# Editing an antibody Fv against UPF0310 protein IQ24_01459

Target, UPF0310 protein IQ24_01459 from Paracoccus: MPDSVEPRHWIGTVSREHVMRGVAGGFAMLNHGKEAPLRRVLPGHWLIFYSPKVSFPDGAPLKAFTAIGRIREGQPYQAEMAPGMTGWRRDVDWGKATETPIARLADRLEFTRGNWGMLARRGLFEISAADFQTIHAAMLKE

Starting Fv: VH: DVQLQESGPSLVKPSQTLSLTCSVTGDELNSFLWSWIRKFPGNRLEYMGYVLYDGDANYNPSLKSRISITRDTSKNQYYLDLNSVTTEDTATYYCANVGQGYWGQGTLVTVSA VL: DIVLTQSPATLSVTPGNSVSLSCRASQSILTDLHWYQQKSHESPRLLIKAAKNLESGIPSRFSGSGSGTDFTLSINSVETEDFGMYFCQQALNMLFTFGGGTKLEIK

Folding the sequences together gives this model.
Amino acid sequence: MPDSVEPRHWIGTVSREHVMRGVAGGFAMLNHGKEAPLRRVLPGHWLIFYSPKVSFPDGAPLKAFTAIGRIREGQPYQAEMAPGMTGWRRDVDWGKATETPIARLADRLEFTRGNWGMLARRGLFEISAADFQTIHAAMLKE
Amino acid sequence: DVQLQESGPSLVKPSQTLSLTCSVTGDELNSFLWSWIRKFPGNRLEYMGYVLYDGDANYNPSLKSRISITRDTSKNQYYLDLNSVTTEDTATYYCANVGQGYWGQGTLVTVSA
Amino acid sequence: DIVLTQSPATLSVTPGNSVSLSCRASQSILTDLHWYQQKSHESPRLLIKAAKNLESGIPSRFSGSGSGTDFTLSINSVETEDFGMYFCQQALNMLFTFGGGTKLEIK
């Protein structure tokens, strides 16, 4: 895209189990199937998943970055999350990723200074390009 | 654009190992997950399994004693090894990321004496 | 194991007429069912994702419906370019499965 500004960078909070389903299916779901956050992430934006737990709601602690991708062209669309319960998905080009515990990066990330637990509980929040590059570089390492 | 190309032998003898390579080019390994699918003569499709970027793999239970899917991230390549083939393994083999819609062109492998 | 059964195996149709293709799952897959078209010597092409969502660039004469175990792909006013194989695929779990296919051919 000529004259485009730098892409924006986002962290979504999703259990590892749900992340892997999205990786296999080429999609993301945010905030337990809400539509609104999928309208904030636009084609070409980067999305990193942070997984506090292995599974939702009662899985073991994980606290790791588990996937990274770019939002694809197209619009959010509906799919069932459970019988009679509809959620929203958006397609993502999921890229190379090695699961990376946040503890390995904590002192190098701007958003982890202070009480970032409130950010994580939003389910989706924006990060700086610098934080994105720190996480991305770590996830590319095998 | 991501492009996938299957390569390997077109003819394999029964009891041998079928070995195929998938070369990924374009947007430089944009996928976290790569899989192998085959299409039999009668047009039935079978999902054989996948490998993740970190090397973790999962296989169709009907094949799990004979199949290995591996990768070499430095070469942007993914591999299929299918042991102890029979004529029933004659098929067109595709490498793909089905969920993201990336498919190779397919390569026909015939298993015959 | 989630088994997908497609019917009919072959469907002969005169261009301009409408058709429906069936896919039945051996257990509920919610709406995690995709439809593909495959023409001779081509790779599968995604038509419908998550049972009813038309993929970008696919003509609006294609539509999908259903949830749970019973799914339908409908083609309104079949065109000559529509002839070929149609597959359903479950995406509920990461080890996908495909239906046996329906061949759409000219009557």

In the starting design, VH lay against the target's M20–A24 helix and D93–A97 stretch, while VL covered Y77–P83 and formed salt bridges with R21, R89 and D91. Numbering is sequential along each chain; binder residues are marked VH or VL, and unmarked residues belong to the target. All structures and outcomes here are model predictions, untested by experiment.

## 1. VH S31F

VH S31F was predicted to improve binding and was carried forward. The serine had made a backbone hydrogen bond with W94, whereas the phenylalanine only grazed W94, G95 and K96. Neighbouring VH F32 now made such a bond and VH L52 packed against M20, so the benefit may have been indirect.

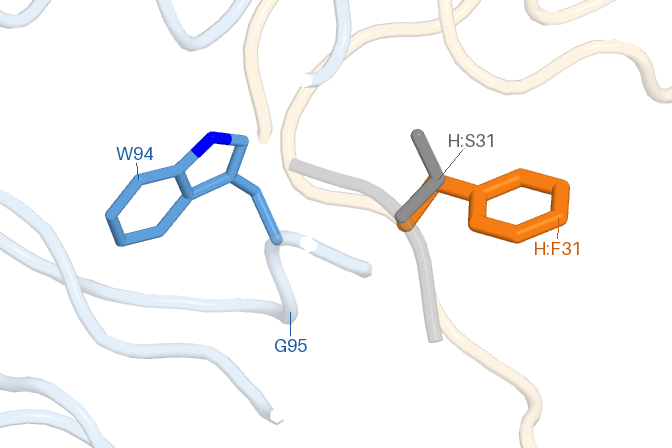
VH S31F beside W94 and G95, with the old side chain gray, the new one orange and target residues blue. Only one of the repeated predictions is pictured each time, with dashes for its possible hydrogen bonds; only those that persist from model to model count as bonds in the text.

## 2. VL L30I/A91E

VL L30I/A91E scored below the best design so far. The isoleucine kept the leucine's packing against E80, A82 and P83 and added M81. The glutamate formed a salt bridge with R89, where the alanine had merely brushed R21. VH L52 left M20, but the contacts did not clearly explain the decline.

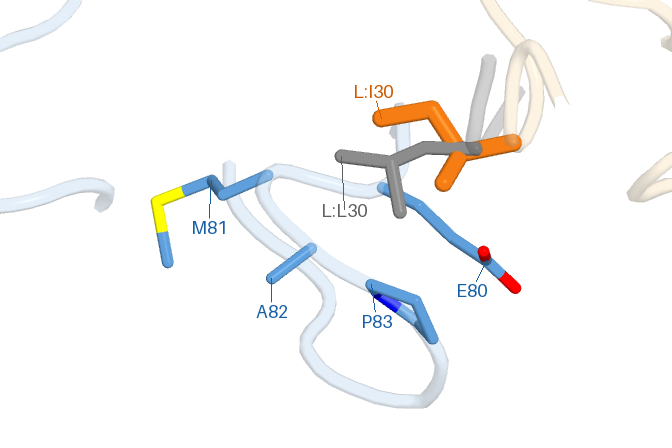
VL L30I with E80, M81, A82 and P83.

## 3. VL L92Y

VL L92Y left predicted binding essentially unchanged and was not kept. The leucine had been in marginal contact with R21, and the tyrosine hydrogen-bonded to it through its backbone, a contact that needs no aromatic ring.

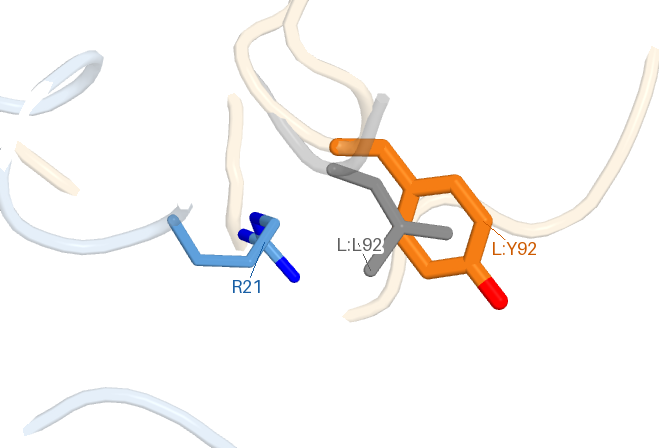
VL L92Y next to R21.

## 4. VL T31H/K49L

VL T31H/K49L was far less likely to bind, by the model, and had no reliable pose. VL T31 had packed against E80 and hydrogen-bonded to its backbone; framework residue VL K49 had rested on Y77 and paired with D91. Leucine cannot form that salt bridge and histidine is bulkier than threonine, so either edit could have been responsible.

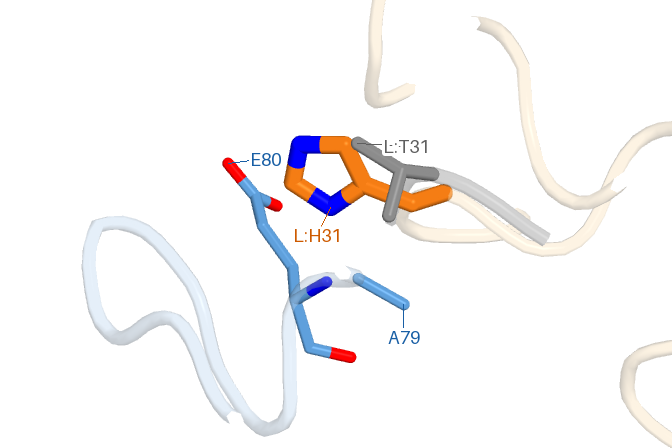
VL T31H near A79 and E80, overlaid on the earlier design's pose.

## 5. VH L33D, VL D32W

Combining VH L33D with VL D32W was predicted to impair binding severely, and the model could not place the Fv with confidence. The first put a charge where leucine had covered nonpolar V23 and A24. The second removed the carboxylate that bridged R21 and R89. Both were plausible causes.

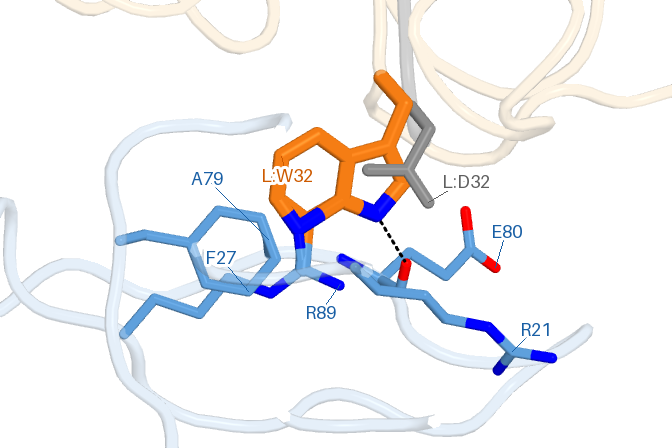
VL D32W with R21, F27, A79, E80 and R89.

## 6. VH F32Y, VL N53D

The variant with VH F32Y and VL N53D scored far below the best design so far, with an uncertain pose. VH F32 had packed against M20, V23 and W94, a nonpolar patch that may not accommodate a hydroxyl. VL N53 had lain on Y77 and hydrogen-bonded to the Q78 backbone, and aspartate lacks its amide donor. The two effects could not be separated.

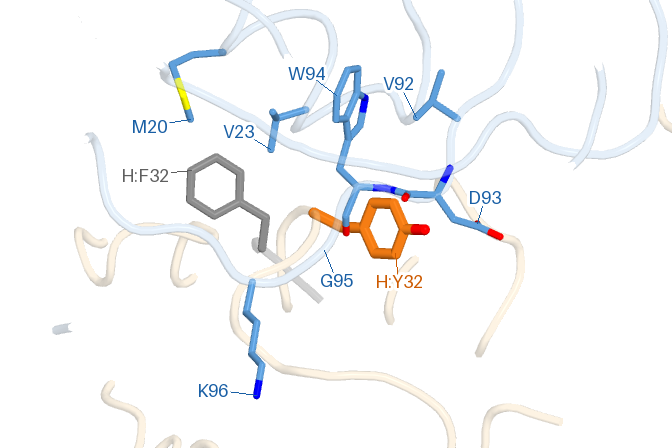
VH F32Y among M20, V23 and V92–K96, overlaid on the earlier design's pose.

## 7. VL T31I

VL T31I alone was expected to give a much weaker binder. Isoleucine packed against A79 and E80 but could not make the threonine's hydrogen bond to the E80 backbone. VL K49 also left Y77 and approached the like-charged R72, and VH L52 lost M20. The small hydroxyl side chain probably helped hold this loop in position.

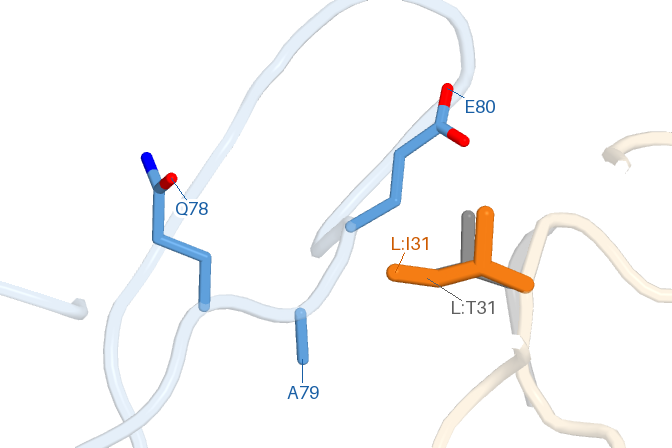
VL T31I beside Q78, A79 and E80.

## 8. VH L33Y/G99F

VH L33Y/G99F was predicted to impair binding greatly. The tyrosine scarcely reached A24, giving up the leucine's packing against V23 and A24. The phenylalanine pressed on G25, where glycine had only skirted A24–G26. VH Q100 gained a hydrogen bond to the V92 backbone but lost its bond to W94 and its packing on D93, suggesting that the added bulk displaced CDR-H3.

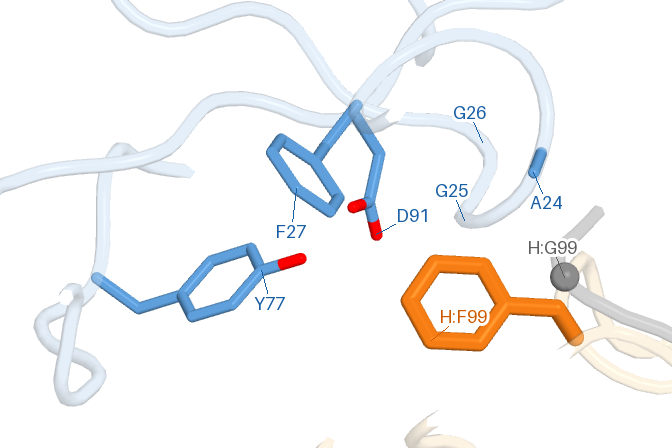
VH G99F with A24–F27, Y77 and D91.

## 9. VL L30V/T31Y

By the model, VL L30V/T31Y was much less likely to bind, and no dependable pose emerged. Valine shortened the side chain that had covered E80, A82 and P83. Tyrosine has a hydroxyl, but probably too far from the main chain to reproduce the threonine's bond to E80. That fitted round 7, although the valine may also have contributed.

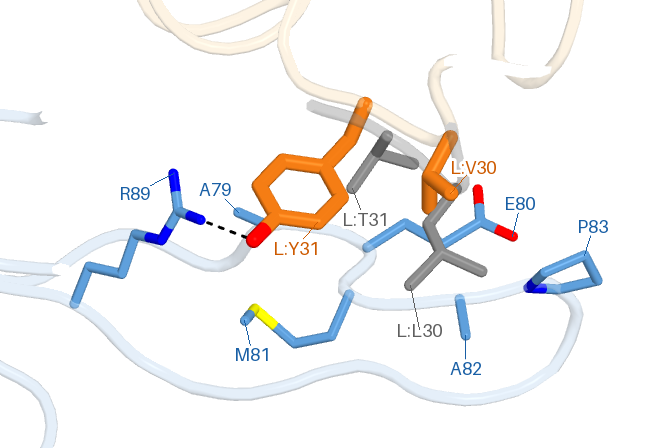
VL L30V/T31Y with A79–P83 and R89.

## 10. VL N93S

VL N93S scored level with the best design so far and was not adopted. Neither residue made a persistent contact with the target, consistent with a position that tolerates a small polar exchange.

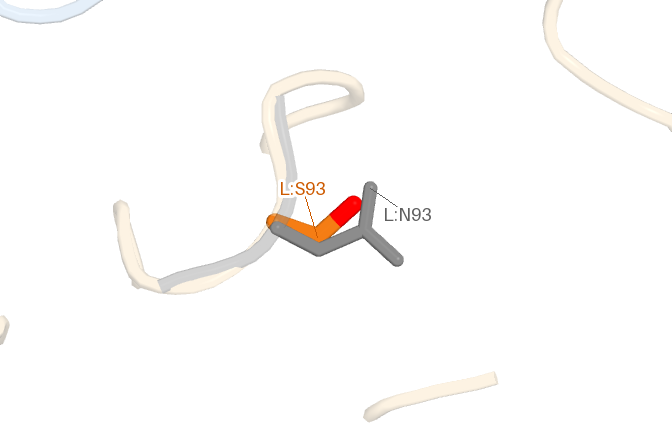
VL N93S, with no target residue near enough to be drawn.

## 11. VH G101R

With VH G101R, the Fv was expected to be a weaker binder. The glycine had made no stable contact; the arginine formed a salt bridge with D91 and a hydrogen bond to the G26 backbone, but lay against positively charged R72. Meanwhile VH Q100 lost its hydrogen bonds to R72 and D93. Repulsion and this disruption apparently outweighed the gains, which included a bond from VH Y102 to R72.

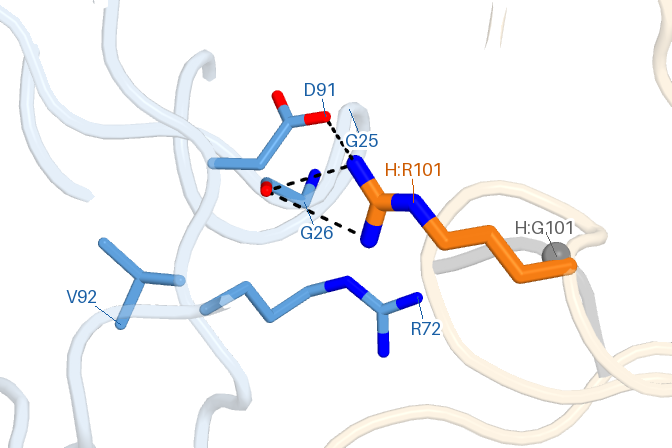
VH G101R with G25, G26, R72, D91 and V92.

## 12. VH Y53A

VH Y53A made little difference to predicted binding and was set aside. The tyrosine had packed against K96 and A97; alanine retained K96, which VH T73 now also touched. The ring therefore appeared dispensable.

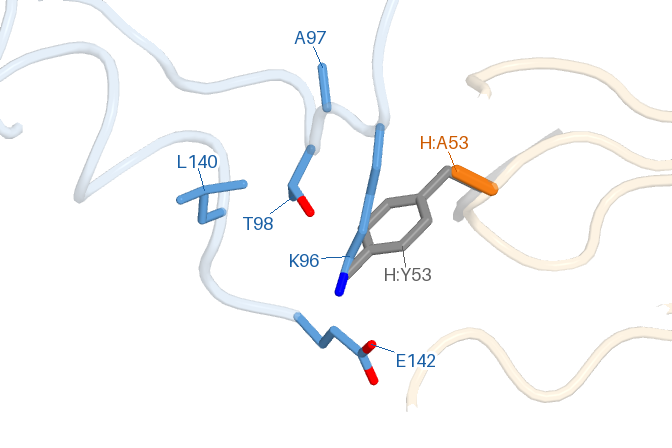
VH Y53A near K96, A97, T98, L140 and E142.

## 13. VL N53T

VL N53T was about as likely to bind, by the model, as the best design so far, which was retained. Threonine kept the packing against Y77 but lacked the hydrogen bond to Q78, and VH L52 lost M20. Neither lost contact seemed essential.

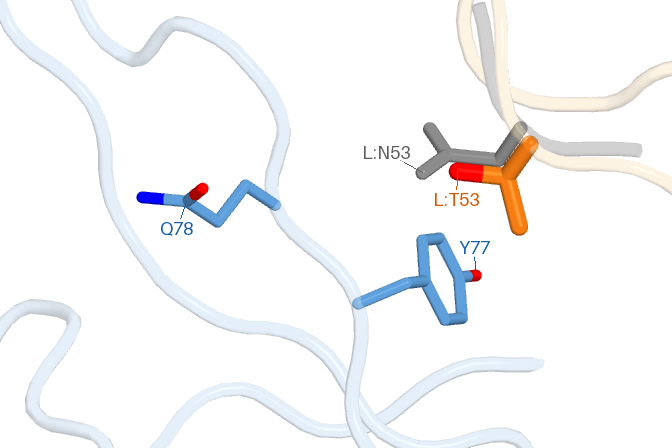
VL N53T beside Y77 and Q78.

## 14. VL A50Y/N53L

VL A50Y/N53L scored below the best design so far. The tyrosine extended the alanine's contact with Y77 to A79 and R89, hydrogen-bonding to the latter, while the leucine kept Y77 but lost Q78. Since round 13 tolerated losing the Q78 bond, crowding by the ring or a nonpolar residue at VL 53 were likelier causes, though neither was isolated.

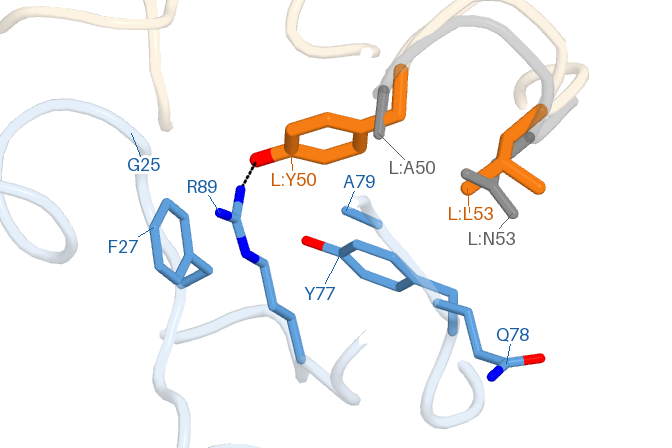
VL A50Y/N53L with G25, F27, Y77–A79 and R89.

## 15. VH F31L, VL T31S

Together, VH F31L and VL T31S had no clear effect on predicted binding and were not kept. Like the phenylalanine, the leucine only grazed W94–K96. The serine preserved the packing and the hydrogen bond to the E80 backbone and added a bond through its own backbone, supporting the case for a small hydroxyl residue at VL 31.

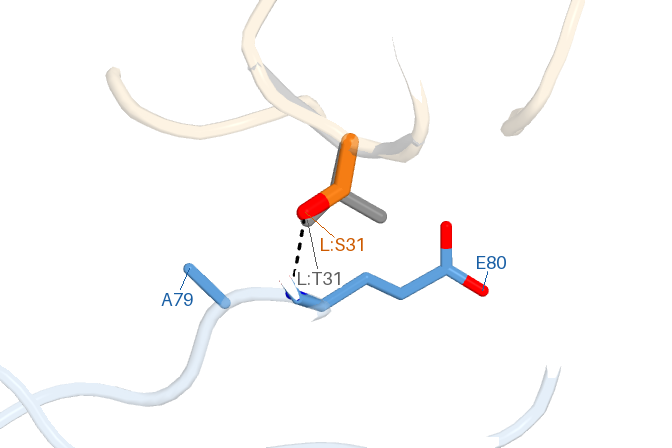
VL T31S next to A79 and E80.

## 16. VH N30G/W34L

VH N30G/W34L was predicted to improve binding and was carried forward. The asparagine had packed against K96, whereas glycine touched W94–K96 only lightly. Neither residue at VH 34 made a lasting target contact, but VH F32 gained packing against A67. CDR-H1 may have settled more favorably, although neither edit could be credited alone.

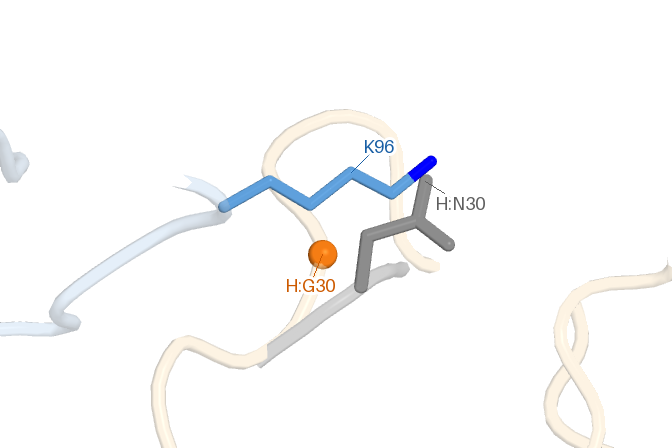
VH N30G beside K96.

## Final design

The best design overall carried VH N30G/S31F/W34L and scored far above the starting Fv: VH: DVQLQESGPSLVKPSQTLSLTCSVTGDELGFFLLSWIRKFPGNRLEYMGYVLYDGDANYNPSLKSRISITRDTSKNQYYLDLNSVTTEDTATYYCANVGQGYWGQGTLVTVSA VL: DIVLTQSPATLSVTPGNSVSLSCRASQSILTDLHWYQQKSHESPRLLIKAAKNLESGIPSRFSGSGSGTDFTLSINSVETEDFGMYFCQQALNMLFTFGGGTKLEIK

Its interface was predicted with confidence. VH L29, not among the starting contacts, packed against W46, R70, D93 and G95 and made a backbone hydrogen bond with K96.

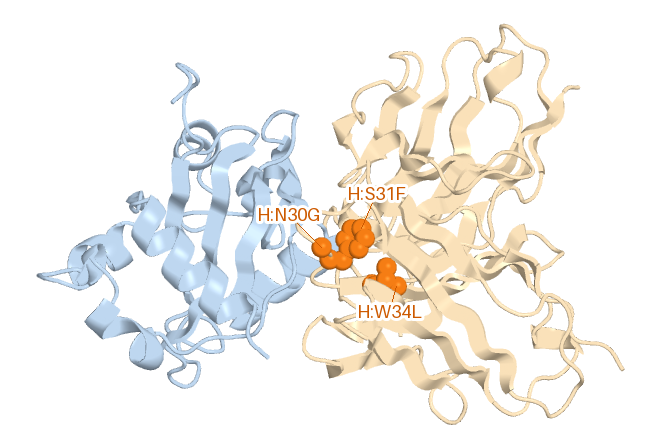
The final complex, with the target pale blue, the binder pale orange and side chains that differ from the start as orange spheres.

## What the predictions favor

The predictions favored hydrophobic side chains at VH L29, F32 and L33, with the latter two covering the M20–A24 helix and VH F32 also reaching W94. CDR-H1 hydrogen-bonded to the backbone of W94 and K96, and VH Q100 and Y102 supplied polar partners for D93. The retained edits all lay beside these CDR-H1 anchors and made little contact themselves.

In VL, the clearest preference was for a small hydroxyl residue at position 31, facing the E80 backbone. The best design also kept leucine at VL 30 against A82 and P83, aspartate at VL 32 for R21 and R89, and lysine at VL 49 for D91. These three, like VH F32 and L33, were only edited in pairs, so their individual importance remained inferred. VH 53 and VL 53, 92 and 93 each tolerated a substitution.

The results argued against nonpolar or bulky residues at VL 31 and arginine at VH 101 beside R72, and less directly against bulk at VH 99 or VL 50 and charge over V23 and A24. Variants that added a salt bridge still scored lower, so the model favored preserving the existing anchors over simply adding contacts.